An alanine, set in a strand with binder side chains gathered around it, lay at the heart of the site on this Streptomyces RelE/ParE family toxin of a type II toxin-antitoxin system.

Target: MSSAQSTALEPILSVQAREEYHSLNDAQASVIDRALGMLARDPEARGTVDEGQGARRAFVSQELQIRYGTHEQYLVIAEIIVTGGGFLLGGGA

Starting 69-residue minibinder: HIDLPKLWRHMKFNIRMGVAKMIIEAGKPGPSPKERKKIMKKAKKINKKLMKKAAKFMKKLEKAQAAAQ

Folding the sequences together gives this model.
Amino acid sequence: MSSAQSTALEPILSVQAREEYHSLNDAQASVIDRALGMLARDPEARGTVDEGQGARRAFVSQELQIRYGTHEQYLVIAEIIVTGGGFLLGGGA
Amino acid sequence: HIDLPKLWRHMKFNIRMGVAKMIIEAGKPGPSPKERKKIMKKAKKINKKLMKKAAKFMKKLEKAQAAAQ
Repeated sequence: MSSAQSTALEPILSVQAREEYHSLNDAQASVIDRALGMLARDPEARGTVDEGQGARRAFVSQELQIRYGTHEQYLVIAEIIVTGGGFLLGGGA
Repeated sequence: HIDLPKLWRHMKFNIRMGVAKMIIEAGKPGPSPKERKKIMKKAKKINKKLMKKAAKFMKKLEKAQAAAQ
């Protein structure tokens, strides 16, 4: 019946996650775009952890993380986190 | 003793997710681009208000925790 269709979730960014996304450089944004596609197909994919209270965290790269949850057919991105000095080359002083 | 940074992170997540859910629900009746912009504006307002209330609540908890030592 409907099982022939993809049931991938639809990614949607929270108000703040959209602002965080737009602060990324092009390489970072590209990595996030790929991760969103992967998480939309499998929100519990390898490299993700359950943080409780409906929150999950994806370790997208060594410098990028996403905190997110699911709601109906949506993958809702609550936060995009840049860790470990991903901008040290450009911002040092 | 309460892990206040952890509590703050969860409150932040819940507010962001809750506001996102509101936008999703409001968008379902077939909104025009104008209506969607209006909903986004309202959602930002509610988000700001909820974040303010949460910060106030966290401040009260900090005080109460300090007083109990």

Every structure and binding change here was computed, and none was measured at the bench. The binder's first helix lay across that alanine, target A78, and the neighbouring strands, while its second helix reached target V15 and Q16. Each variant was compared with the parent, the best design up to that point. All changes were to the binder.

R9->Y with H10->Y was predicted to be neutral for binding. On the first helix, R9 had only grazed target R67, whereas Y9 rested against it and hydrogen-bonded to target E51. Y10 kept the histidine's contact with target Q53 and added a hydrogen bond to the E51 backbone. Binder K12 and R16 lost some polar contacts, perhaps offsetting these gains, and the parent stayed.

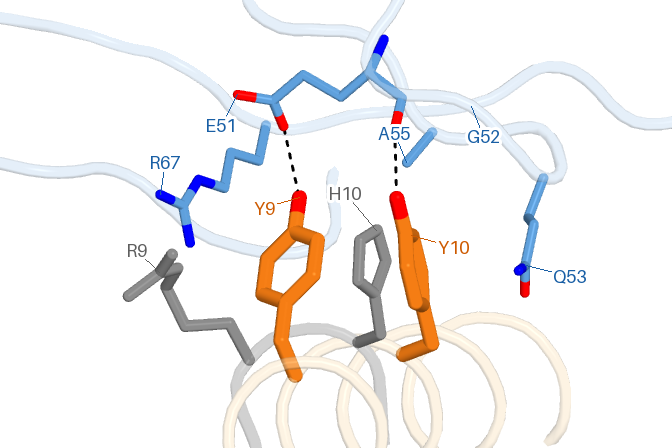
R9->Y and H10->Y near target E51, Q53 and R67, with old side chains gray, new ones orange and target residues blue. In every panel, a dashed line is a polar contact in that particular model; the text follows the consensus of the predictions, so the two can differ.

M17->L with I24->L probably left the binder holding the target far less tightly. Further along the first helix, M17 had covered target G69, V76 and A78, and I24 had met target I12 and Y74. The variant could not be placed reliably. Both changes kept hydrophobic character, so shape or reach may have mattered.

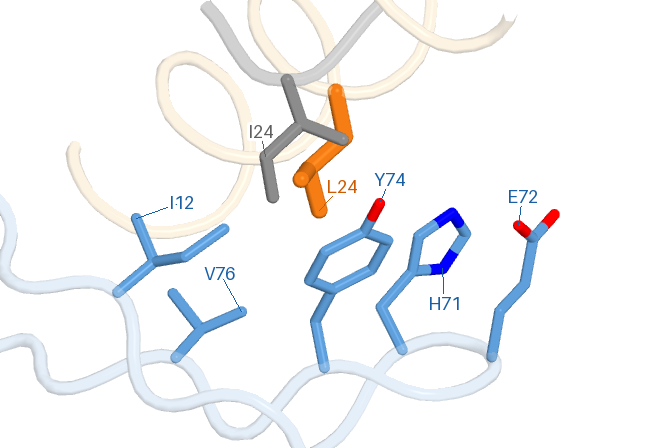
I24->L beside target I12 and Y74.

Once R9->N and F13->I were made, the modelled interaction was severely undermined. F13, in the first helix, had spread over target G54, A55, R67, Y68 and A78. No dependable complex emerged, plausibly because a branched isoleucine could not cover that surface as a flat ring did, though the asparagine may have contributed.

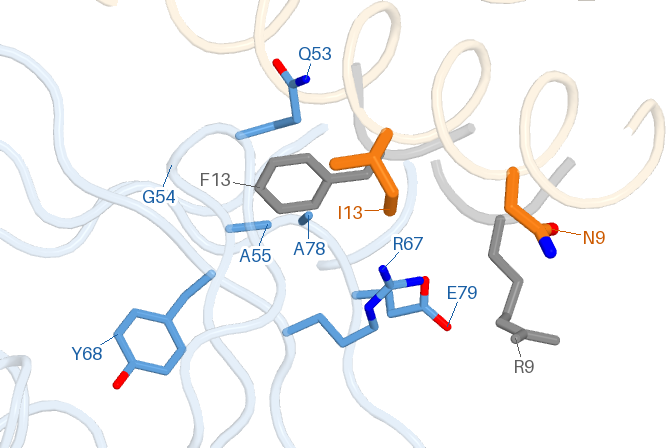
R9->N and F13->I near target A55, R67 and A78.

R16->E with M17->G sharply reduced predicted affinity. First-helix R16 had leaned on target Q16 and A78, hydrogen-bonded to the A78 backbone and formed a salt bridge with target E20. Glutamate reversed the charge near an acidic surface, while glycine removed a hydrophobic side chain and tends to loosen helices. Either could explain the uncertain docking.

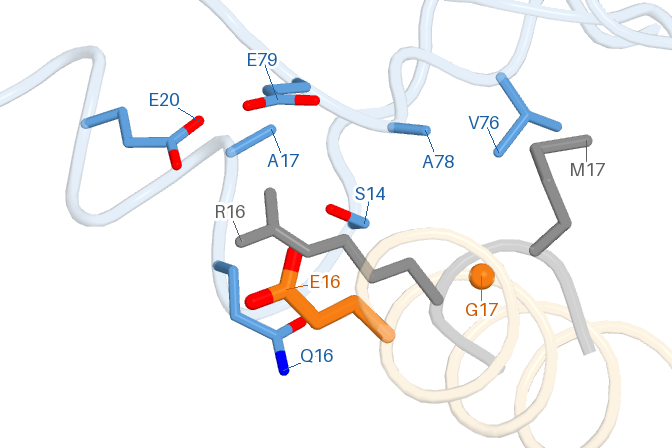
R16->E and M17->G laid onto the parent's pose, near target E20, V76 and A78.

With K12->N and K28->Y, the binder appeared in the model to bind far less tightly. These first-helix lysines had formed salt bridges with target E79 and E72, respectively. Neutral replacements could not supply that attraction, which may be why no trustworthy arrangement was found.

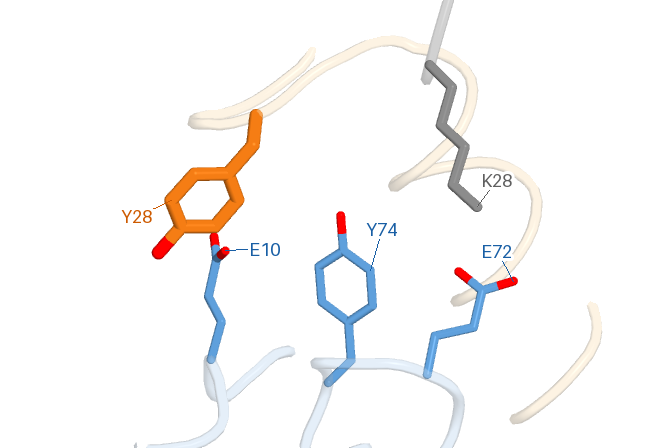
K28->Y laid onto the parent's pose, near target E72 and Y74.

Introducing F13->Y and A20->I greatly lowered computed affinity. Tyrosine added a hydroxyl to the ring lying over the target's strands, and isoleucine added bulk where first-helix A20 had just brushed target V76. Crowding at either spot was plausible, but the complex was too uncertain to tell.

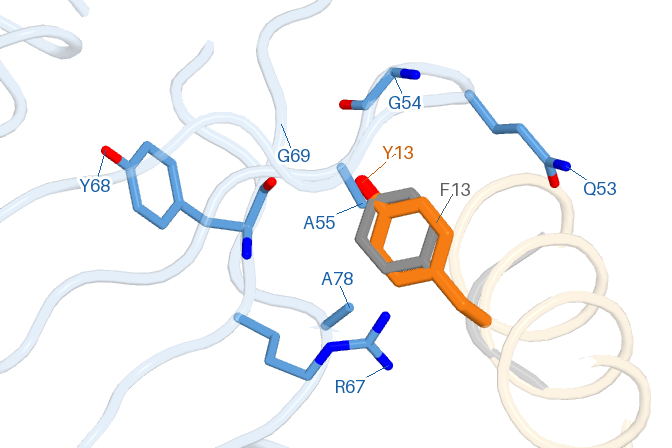
F13->Y laid onto the parent's pose, near target A55, R67 and Y68.

R9->N with F13->P amounted to a large predicted downgrade. Proline removed the aromatic contact and, lacking a backbone NH, probably disturbed the helix too. The binder found no convincing position.

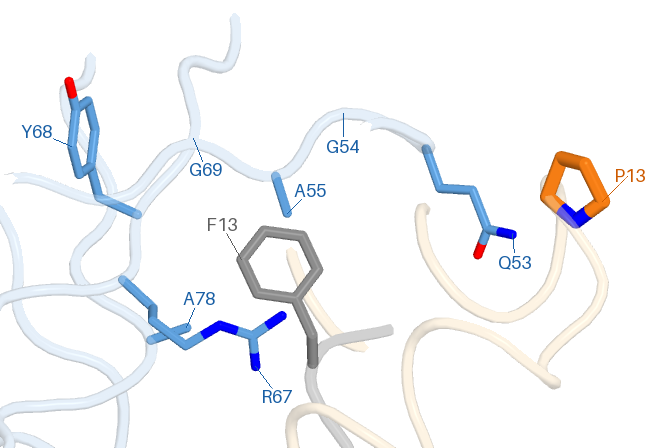
F13->P laid onto the parent's pose, near target G54, A55 and Y68.

H10->R with I24->V probably weakened binding, by the model's estimate. Arginine replaced the compact ring against target Q53, and valine shortened the side chain meeting target I12 and Y74. Without a reliable complex, neither effect could be confirmed.

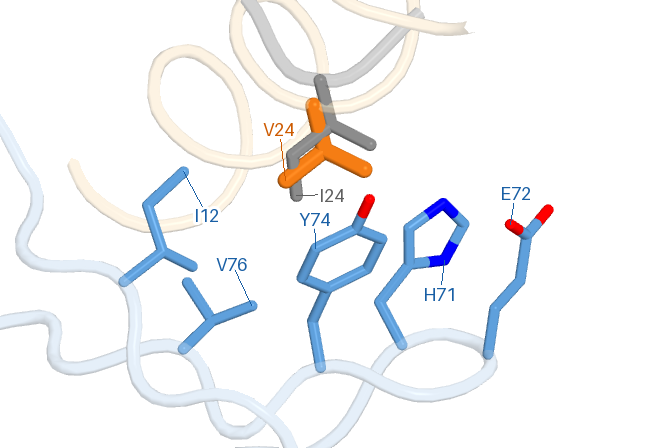
I24->V beside target I12 and Y74.

Once F13->I and M40->N were made, the predicted interaction was badly weakened and its geometry became doubtful. M40, on the second helix, had only skimmed target V15. Isoleucine at 13 had now fared poorly with different partners, pointing toward the missing ring as the cause.

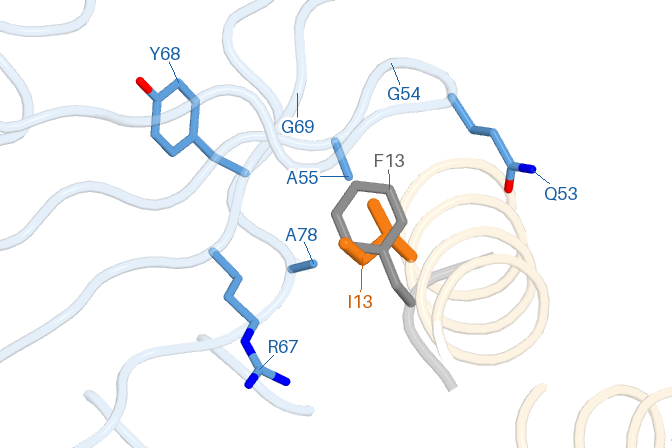
F13->I near target A55, R67, Y68 and A78.

R16->Y with N47->Y strongly enhanced predicted affinity. Y16 gave up the arginine's salt bridge and backbone hydrogen bond, and lay against target Q16, A78 and E79. On the second helix, Y47 kept the asparagine's hydrogen bond to target Q16 and added contact with target V15. Broad ring contacts may have outweighed the lost polar ones, which included binder K12's bridge to target E79. This variant became the parent.

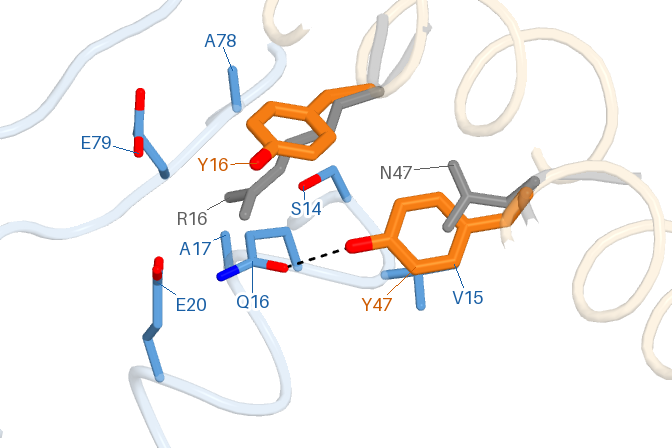
R16->Y and N47->Y near target V15, Q16, A78 and E79.

With R9->K and K28->Q, the binder was expected to bind far less tightly. In this parent, R9 sat near the like-charged target R57 and hydrogen-bonded through its backbone to target R67. Lysine kept the charge there, whereas glutamine removed the charge paired with target E72. That seemed the likelier cause, although the binder's placement was unresolved.

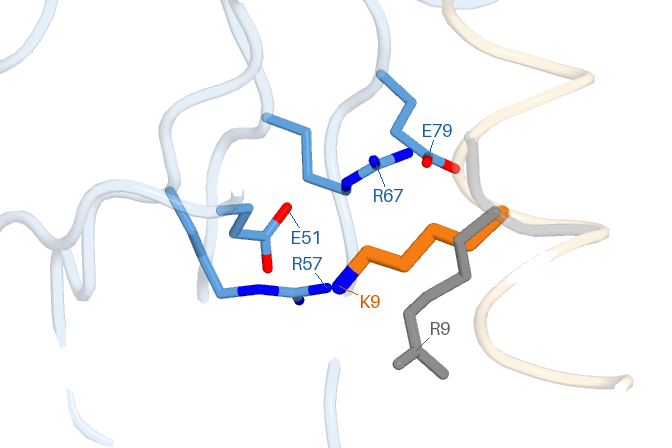
R9->K laid onto the parent's pose, near target R57 and R67.

Introducing K44->A and Y47->N raised predicted affinity. Second-helix K44 had no consistent target contact in this parent, and alanine lightly touched target V15. The restored N47 still met V15 but lacked the hydrogen bond to target Q16, while binder K12 regained its bridge to target E79. Tyrosine at 47 was evidently dispensable, suggesting that Y16 had driven the earlier gain. Both changes were carried forward.

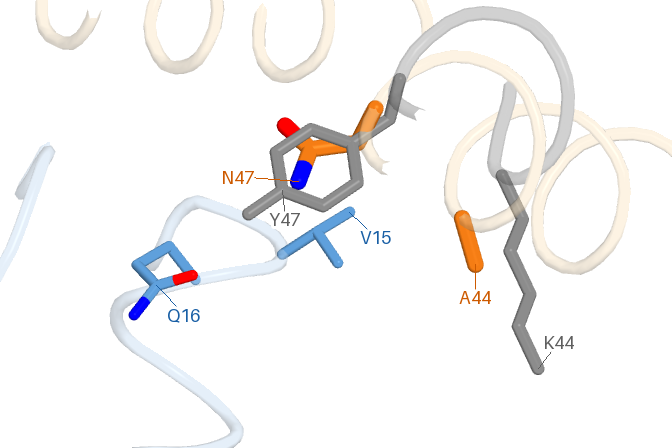
K44->A and Y47->N beside target V15 and Q16.

M17->F with P29->G came out as a predicted upgrade. Methionine had been touching target G69 and V76, and phenylalanine extended that coverage to target T70 and H71. A glycine leaves room on a strand's surface, which a broad ring may have filled well. Binder H10 lost a hydrogen bond to the target E51 backbone. First-helix position 29 made no lasting contact before or after, so its share was unclear. This became the parent.

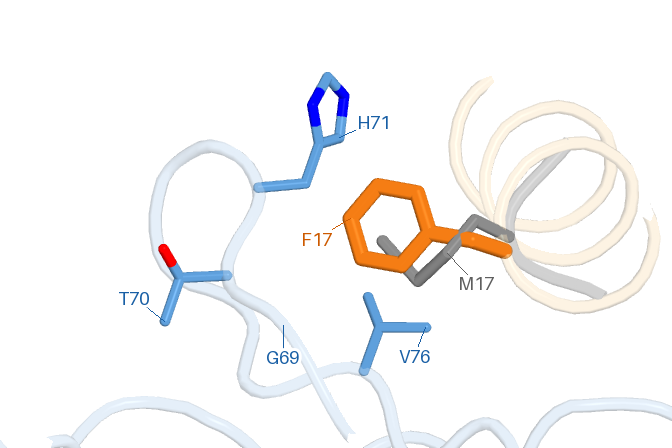
M17->F against target G69, T70, H71 and V76.

I24->L with N47->D probably loosened the modelled binding. L24 still met target I12 and Y74, and D47 still met target V15, so the contacts did not explain the decline. The parent was kept.

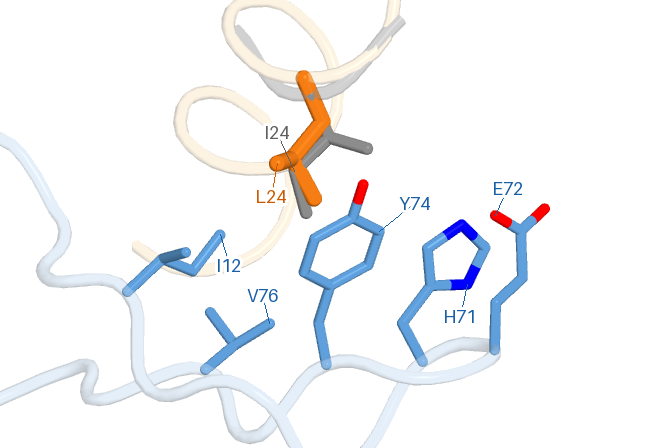
I24->L against target I12 and Y74.

Once R9->P and Y16->E were made, the computed interaction was greatly weakened. P9 retained the backbone hydrogen bond to target R67. E16 touched target S14, Q16 and A78 and hydrogen-bonded to S14 and the backbone of V15 and Q16, but lost contact with E79. Those bonds may have been poor compensation for the ring, or proline may have strained the helix.

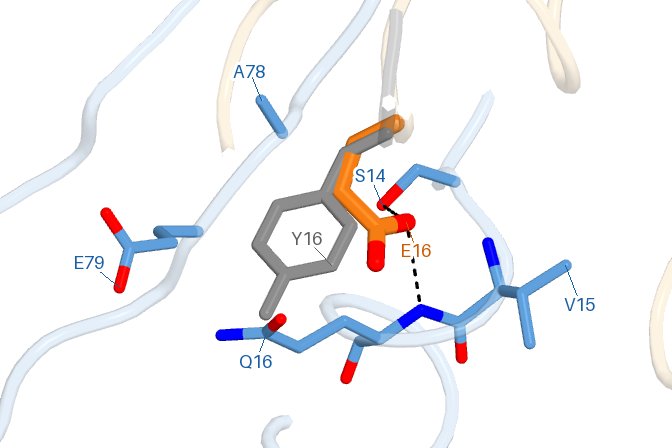
Y16->E near target S14, V15, Q16, A78 and E79.

K12->R with V19->A steeply reduced predicted affinity. R12 preserved the salt bridge to target E79 but brought its charge close to target R67, a possible repulsion. Alanine lost first-helix V19's light touch on target V15, and binder N47 also slipped off that valine. New contacts from binder H10 and A44 apparently did not compensate.

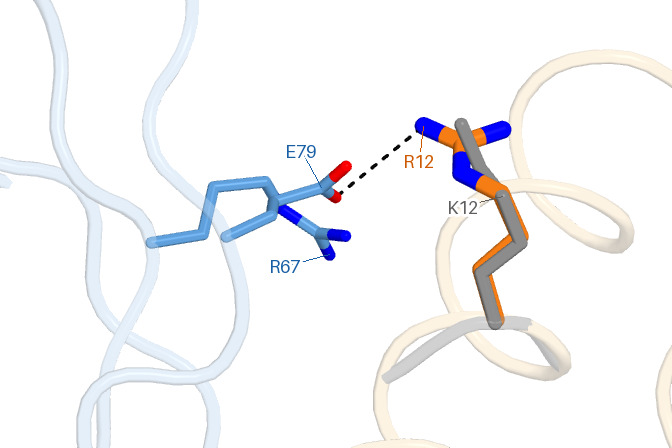
K12->R near target R67 and E79.

With F13->Y and I24->V, the binder appeared far weaker in the prediction and had no well-defined position. Tyrosine at 13 had again accompanied a large loss, hinting that the surface around target A55 and Y68 did not accommodate a hydroxyl. The shorter valine may have added to it.

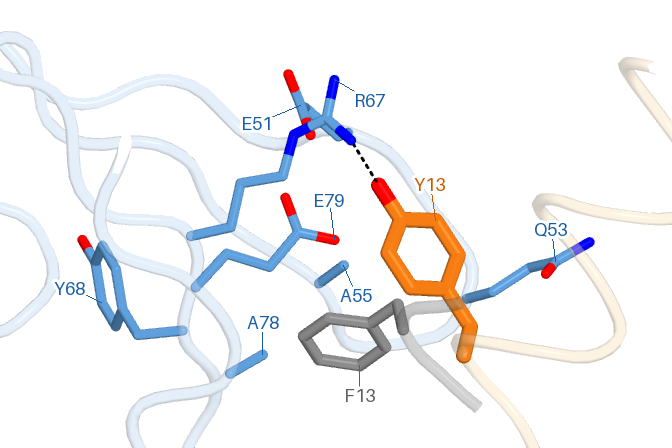
F13->Y near target A55, R67, Y68 and A78.

Introducing Y16->F and K28->S lowered expected affinity substantially, leaving the docking uncertain. Phenylalanine kept the ring but dropped its hydroxyl, and serine could not form the salt bridge to target E72. Every replacement of K28 had accompanied a large loss, so the hydroxyl's importance remained open.

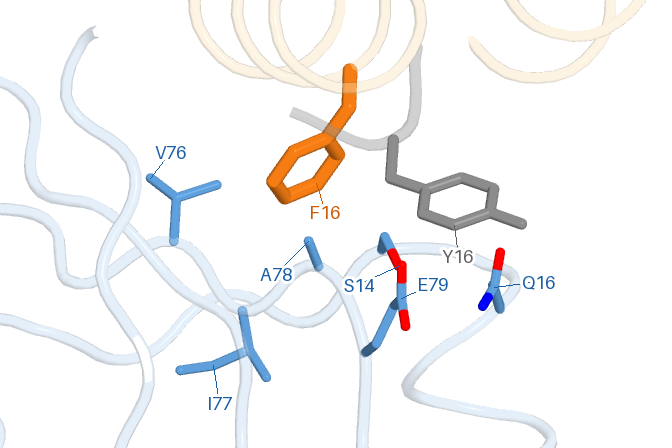
Y16->F laid onto the parent's pose, near target Q16, A78 and E79.

The best design carried R16->Y, M17->F, P29->G and K44->A. It had a confidently modelled interface and was predicted to bind far better than the start.

Final sequence: HIDLPKLWRHMKFNIYFGVAKMIIEAGKGGPSPKERKKIMKKAAKINKKLMKKAAKFMKKLEKAQAAAQ

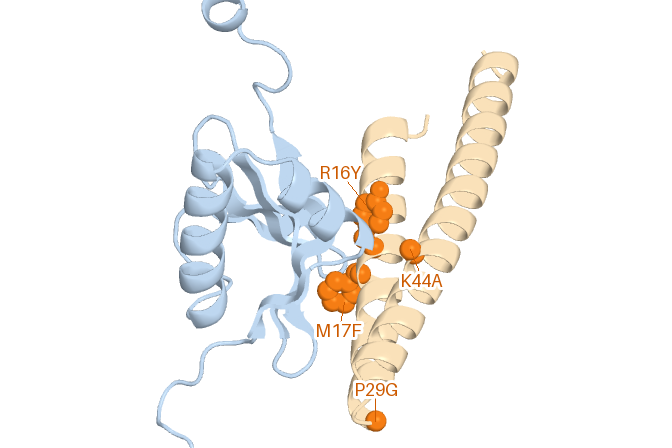
The final complex, with the target pale blue, the binder pale orange and side chains differing from the start shown as orange spheres.

The predictions favored an aromatic cluster on the binder's first helix: phenylalanine at 13 over target G54, A55, R67, Y68 and A78, tyrosine at 16 against target Q16, A78 and E79, and phenylalanine at 17 across target G69 to H71 and V76. Around it, they favored isoleucine at 24 against target I12 and Y74, and lysines at 12 and 28 facing target E79 and E72. On the second helix, alanine at 44 and asparagine at 47 sufficed beside target V15.

Because changes came in pairs, each preference was an inference. The predictions argued against replacing F13, even with tyrosine, and against glutamate at 16, leucine or glycine at 17, leucine or valine at 24, arginine at 12 and any loss of the positive charge at 28.